The starting design is a 66-residue minibinder whose two helices lie against a bacterial DUF86 domain-containing protein.

Target: MSIKENERDVRDYLNDILEMIEDINKFIEGMSYENLVNDKKTLYAVIRCLEVVGEAVKKIPNSIRDEHSEMPWREIAGMRNKLTHEYFGIDIETIWDTIKEDLPALKEAVSRIITG

Starting design: SREEIAKRLLKEIDIAEKRFLEAVKVVKEAEANGESDETIQAAKDAADDAKDIWLDLIVAYHRTQQ

The binder's first helix rests Phe20, Leu21 and Val24 on a target loop bearing Tyr87 and Phe88. Its second helix runs across the target's helical surface, meeting target Phe27, Lys41, Tyr44, Ala45 and Arg48. All structures and outcomes here are computed predictions, untested by experiment. Each design mutates the incumbent, the best binder so far, and its mutations carry forward only if it takes that place.

## Design 1

Q: Could you tell me whether Arg63Ala tends to improve or spoil binding?

A: It is predicted to spoil it badly. Near the end of the second helix, Arg63 forms a salt bridge with target Asp23 and lies against target Phe27. Alanine loses the bridge and only grazes the ring.

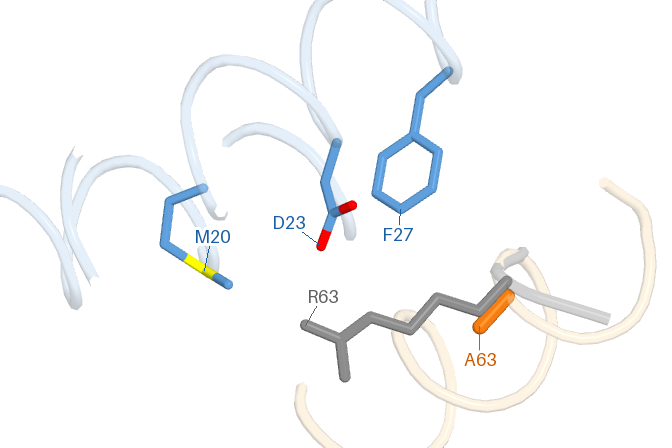
Arg63Ala, with the old side chain gray, the new one orange, and target Met20, Asp23 and Phe27 blue. In every panel, a dashed line is a polar contact in that particular model; some don't hold up in repeat predictions, and the text doesn't count them.

## Design 2

Q: Briefly: Trp54Phe/Ile58Tyr and binding?

A: Predicted binding weakens. In the second helix, Phe54 still meets target Tyr44, while Tyr58 keeps target Lys41 and Ala45 and adds Tyr44. These contacts do not explain the decline, and the pairing hides each mutation's share.

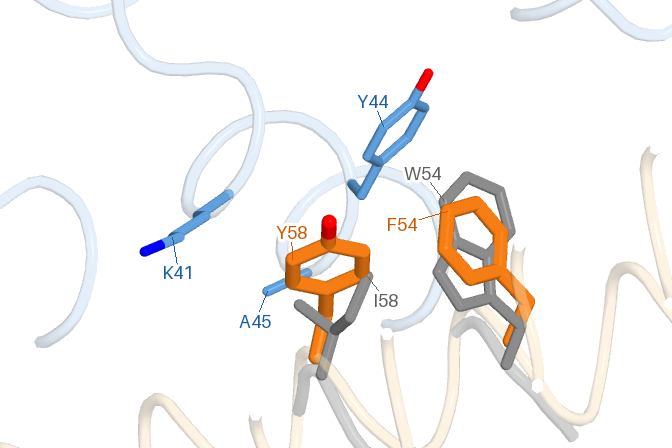
Trp54Phe/Ile58Tyr beside target Lys41, Tyr44 and Ala45.

## Design 3

Q: True or false: Leu21Asn/Ile58Val would impair recognition of the target?

A: True, modelled recognition is impaired. Polar Asn21 gives up leucine's contact with target Phe88, while Val58 touches target Lys41, Tyr44 and Ala45. Lost hydrophobic cover on the loop is a plausible cause, though either mutation could contribute.

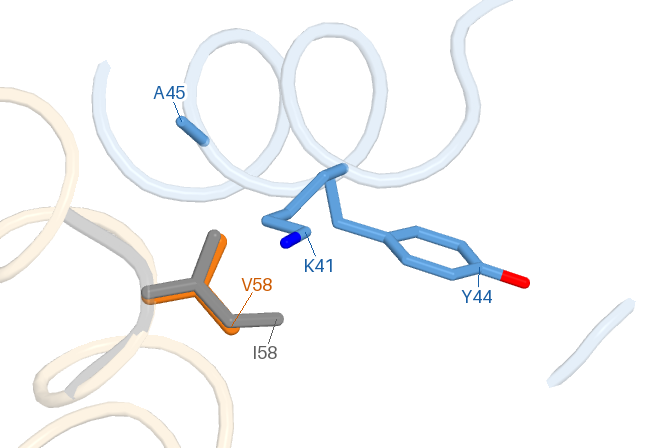
Ile58Val beside target Lys41, Tyr44 and Ala45.

## Design 4

Q: Would you expect Asp52Tyr/His62Leu to destabilise the complex?

A: No, it is predicted to be more stable, and this becomes the incumbent. Tyr52 trades salt bridges with target Arg48 and Arg80 for a hydrogen bond to Arg80, and removes a negative charge near target Glu51. Binder Asp48 now pairs with that Arg80. Leu62 keeps target Phe27, Thr42 and Ala45, without histidine's hydrogen bond. Either reduced repulsion or better hydrophobic fit could explain the gain.

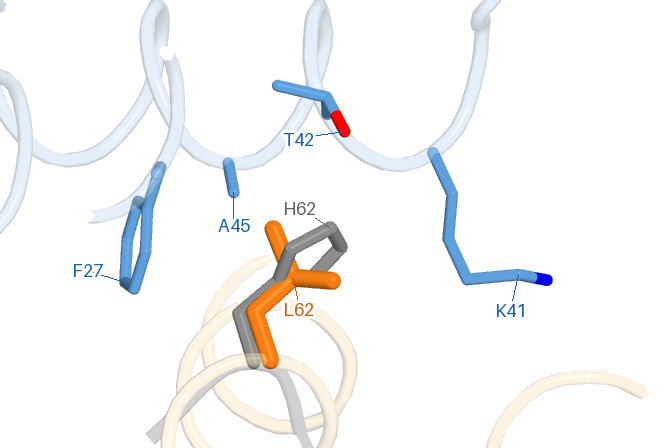
His62Leu among target Phe27, Lys41, Thr42 and Ala45.

## Design 5

Q: How would you characterise the impact of Asp48Glu/Asp56Leu on the bound state?

A: The modelled bound state is strongly destabilised. Glu48 preserves the salt bridge to target Arg80, but Leu56 loses the one to target Arg48 and scarcely reaches it. That loss in the middle of the second helix is the likelier cause, although it is not isolated.

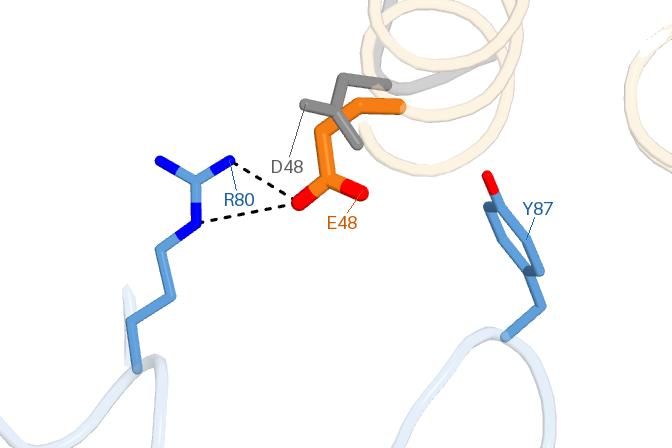
Asp48Glu near target Arg80 and Tyr87.

## Design 6

Q: Could you say whether Val59Ala tends to improve or spoil binding?

A: It is predicted to spoil it. Val59 nestles among target Phe27, Ala45 and Arg48, whereas alanine reaches only Ala45, probably leaving this largely hydrophobic site underfilled.

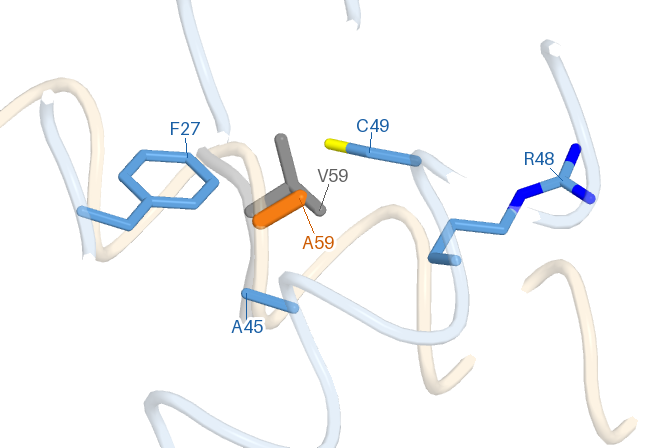
Val59Ala among target Phe27, Ala45, Arg48 and Cys49.

## Design 7

Q: In short: Lys44Tyr and binding?

A: Computed binding is impaired. Binder Lys44, on the second helix, only brushes target Tyr87, and the new tyrosine settles against it. This added contact does not explain the decline.

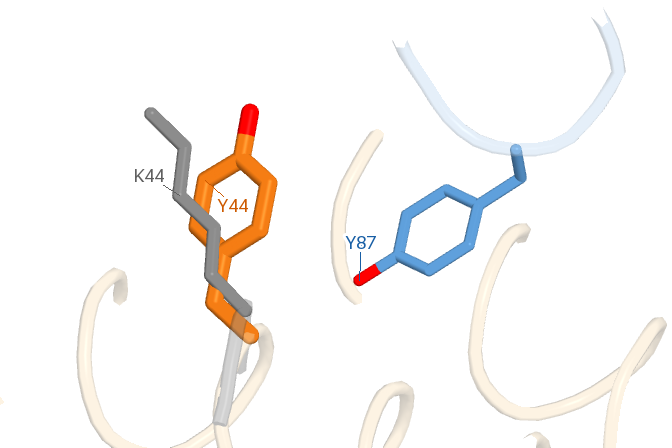
Lys44Tyr next to target Tyr87.

## Design 8

Q: True or false: Leu62Tyr would impair recognition?

A: True, according to the prediction. Tyrosine keeps leucine's partners, adds target Lys41 and hydrogen-bonds to target Thr42, but binder Ile58 loses target Tyr44. The site may suit a compact nonpolar side chain better than a bulky ring.

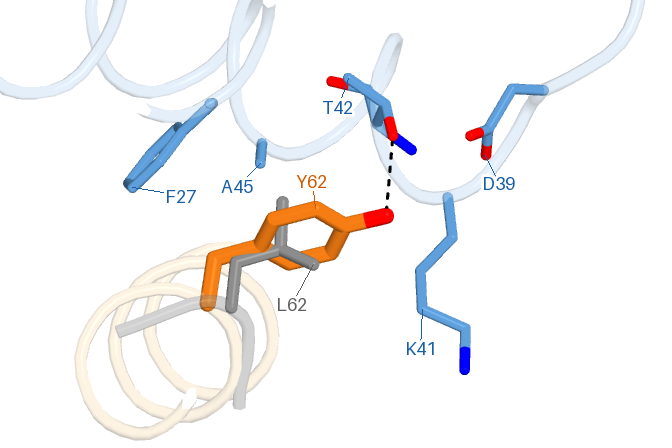
Leu62Tyr among target Phe27, Lys41, Thr42 and Ala45.

## Design 9

Q: Would you expect Ile58Tyr to destabilise the complex?

A: No, predicted stability rises, and Tyr58 joins the incumbent. It meets the same target Lys41, Tyr44 and Ala45, perhaps covering them more fully, while binder Leu10 and Leu62 gain contact with that lysine. This points to Trp54Phe as the liability in Design 2, although the background differed.

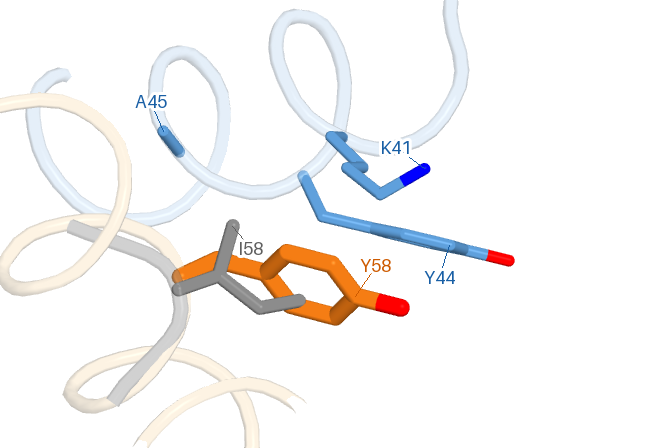
Ile58Tyr beside target Lys41, Tyr44 and Ala45.

## Design 10

Q: How would you describe the effect of Tyr61Thr on the bound state?

A: The computed bound state is destabilised. Tyr61 leans on target Lys41, which the short threonine apparently cannot reach reliably. Binder Leu10 also loses that lysine, and binder Leu62 loses target Thr42.

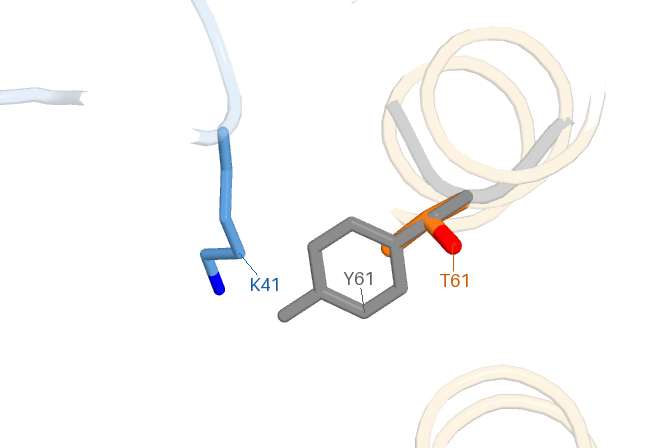
Tyr61Thr near target Lys41.

## Design 11

Q: Could you tell me whether Leu55Val tends to help or harm binding?

A: It is predicted to harm it severely. Leu55 sits against target Tyr44 and Arg48. Valine is shorter and less comfortable in a helix, which may matter, but the binder's placement becomes too uncertain to read new contacts.

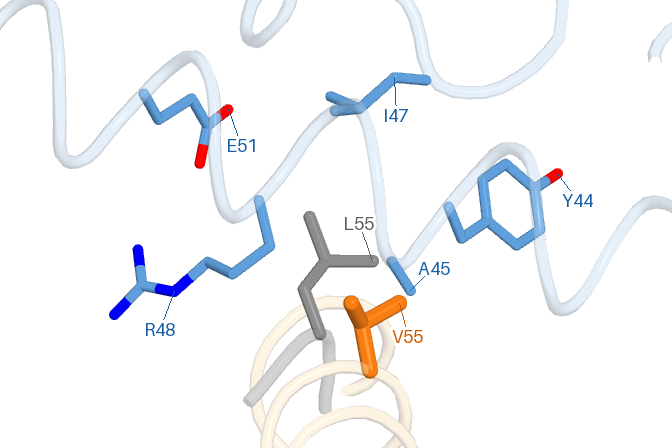
Leu55Val near target Tyr44, Ile47 and Arg48.

## Design 12

Q: Briefly: Phe20Val/Leu62Gln and binding?

A: Predicted binding falls sharply. Val20 keeps target Tyr87, but both it and binder Val24 lose target Phe88. Gln62 retains leucine's partners while bringing a polar amide beside target Phe27. Either change could be costly.

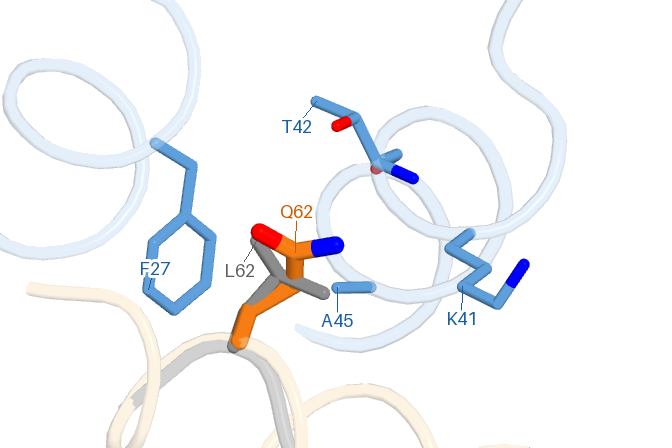
Leu62Gln among target Phe27, Lys41, Thr42 and Ala45.

## Design 13

Q: True or false: Leu55Asp would impair recognition?

A: True, modelled recognition suffers greatly. Aspartate keeps target Arg48, loses target Tyr44 and puts a negative charge near target Glu51, whose salt bridge to binder Lys51 disappears. Together with the valine result, this suggests a need for both leucine's shape and its hydrophobicity.

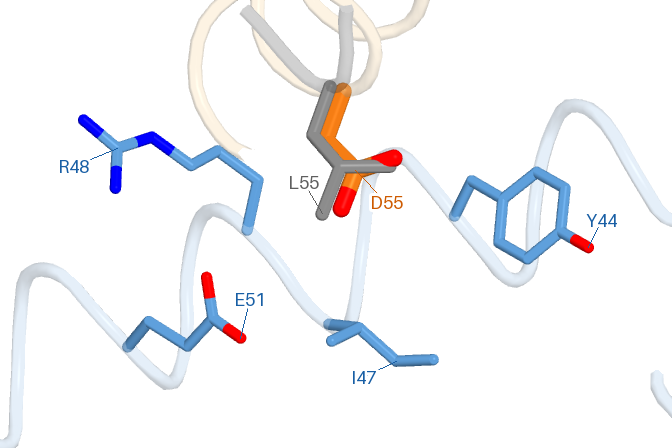
Leu55Asp near target Tyr44, Arg48 and Glu51.

## Design 14

Q: Would you expect Val59Leu to destabilise the complex?

A: No, predicted stability is about the same, so the incumbent keeps valine. Leucine holds target Phe27, Arg48 and Cys49 but loses Ala45. The site seems to tolerate extra bulk better than shrinkage.

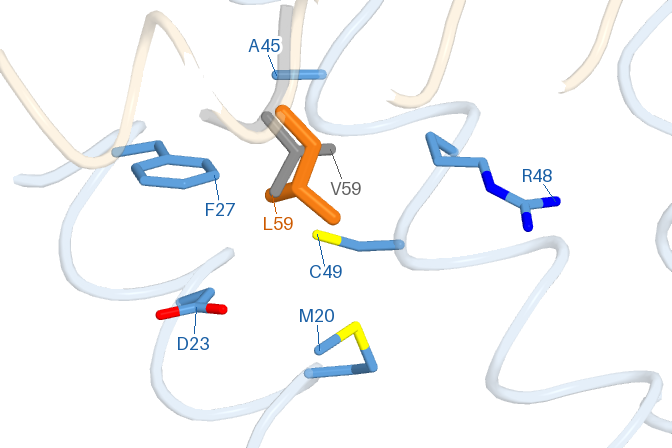
Val59Leu among target Phe27, Ala45, Arg48 and Cys49.

## Design 15

Q: How would you characterise the impact of Trp54Ile/Leu62Tyr on the bound state?

A: It is predicted to be greatly destabilised. No reliable pose emerges, so the new contacts are unknown. Leu62Tyr was already unfavorable alone, and removing tryptophan's broad ring from target Tyr44 may add to the cost.

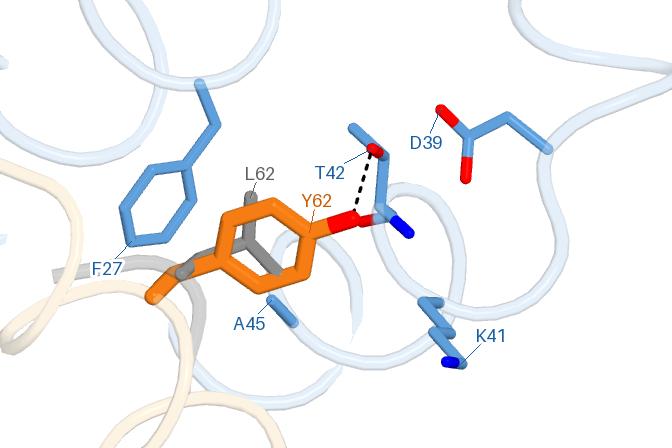
Leu62Tyr near target Phe27, Lys41, Thr42 and Ala45.

## Design 16

Q: Could you say whether Arg63Leu tends to improve or spoil binding?

A: It is expected to spoil it. Leucine stays against target Phe27 but cannot pair with target Asp23. The decline is milder than with alanine earlier, suggesting that both charge and packing count.

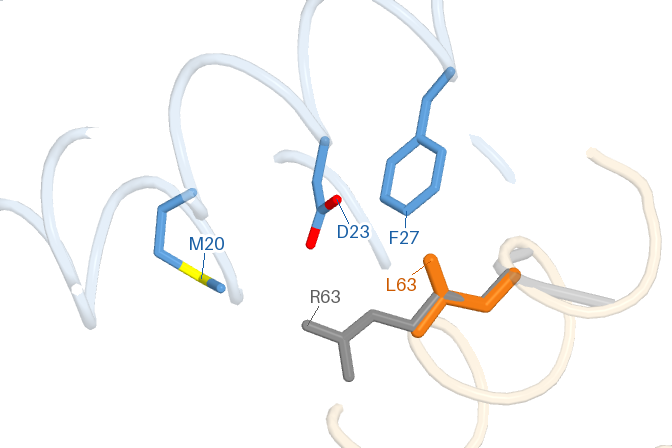
Arg63Leu beside target Met20, Asp23 and Phe27.

## Design 17

Q: In short: Tyr61Gln and binding?

A: Computed binding is much weaker. Glutamine still touches target Lys41, but binder Leu10 and Leu62 lose the same contacts as with threonine. The ring may organise this corner, though the contacts do not explain why glutamine fares worse than threonine.

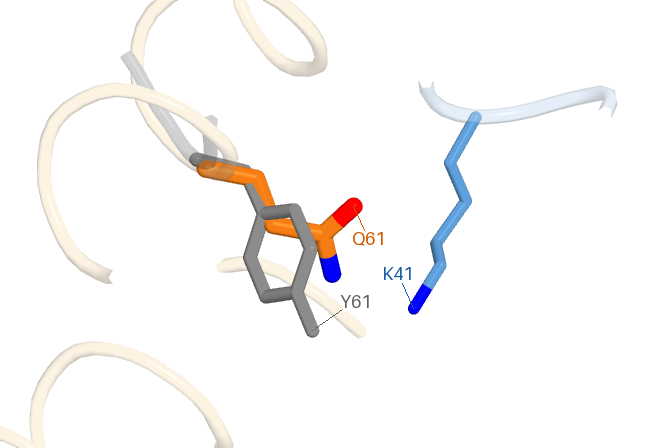
Tyr61Gln near target Lys41.

## Design 18

Q: True or false: Lys51Arg would impair recognition?

A: False, predicted recognition improves, and Arg51 joins the incumbent. This second-helix residue keeps its salt bridge to target Glu51 and now lies against target Arg80. Flat guanidinium groups can stack despite their like charges, which may explain the benefit.

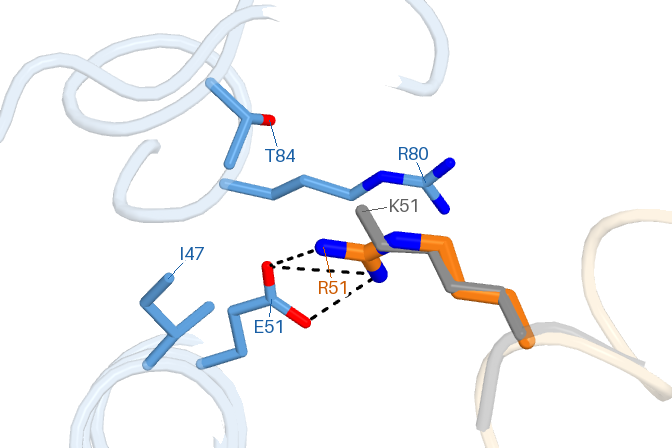
Lys51Arg among target Ile47, Glu51, Arg80 and Thr84.

## Design 19

Q: Would you expect Val27Met/Tyr52Asp to destabilise the complex?

A: No, modelled stability is about the same, and the incumbent stays. First-helix Met27 rests on target Tyr87, which valine only skimmed. Asp52 regains salt bridges to target Arg48 and Arg80 but again approaches target Glu51, while binder Lys28 and Asp48 lose their bridges. Gains and losses may cancel.

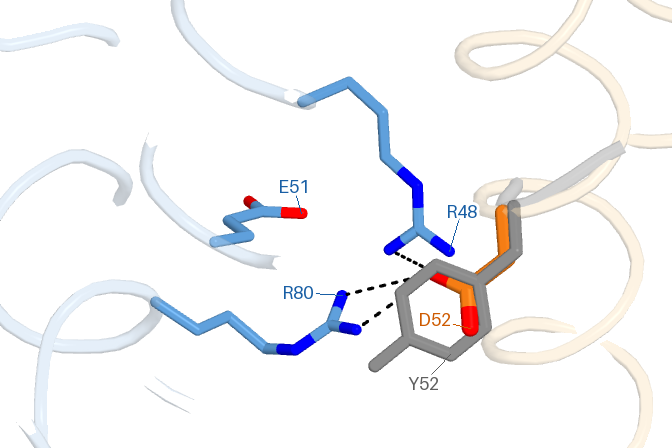
Tyr52Asp near target Arg48, Glu51 and Arg80.

## What the target wants

The best design carries Lys51Arg/Asp52Tyr/Ile58Tyr/His62Leu. It is predicted to bind far better than the start, with a confidently modelled interface.

Final design: SREEIAKRLLKEIDIAEKRFLEAVKVVKEAEANGESDETIQAAKDAADDARYIWLDLYVAYLRTQQ

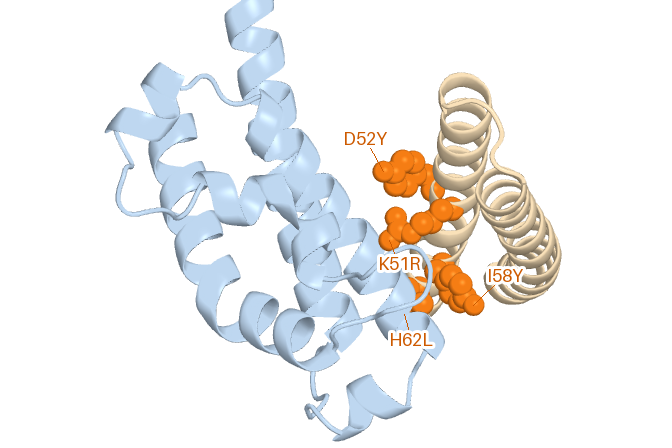
The final complex, with the target pale blue, the binder pale orange and side chains that differ from the start as orange spheres.

The predictions favor a hydrophobic strip along the binder's second helix: leucine at 55, valine or leucine at 59, tyrosines at 58 and 61, and probably tryptophan at 54 and leucine at 62. Together these cover target Phe27, Tyr44 and Ala45 and rest against target Lys41 and Arg48. On the first helix, large hydrophobic residues at 20 and 21 appear to suit the target's aromatic loop, though that evidence comes from paired mutations.

Around the strip, the predictions favor arginine at 63 for target Asp23, arginine at 51 for target Glu51, and probably aspartate at 56 for target Arg48. The preference at 52 is unresolved. They disfavor shortening 55 or 59, placing an acid at 55, removing the ring at 61, neutralising 63, and putting tyrosine at binder 44 or 62, even though it adds contacts there.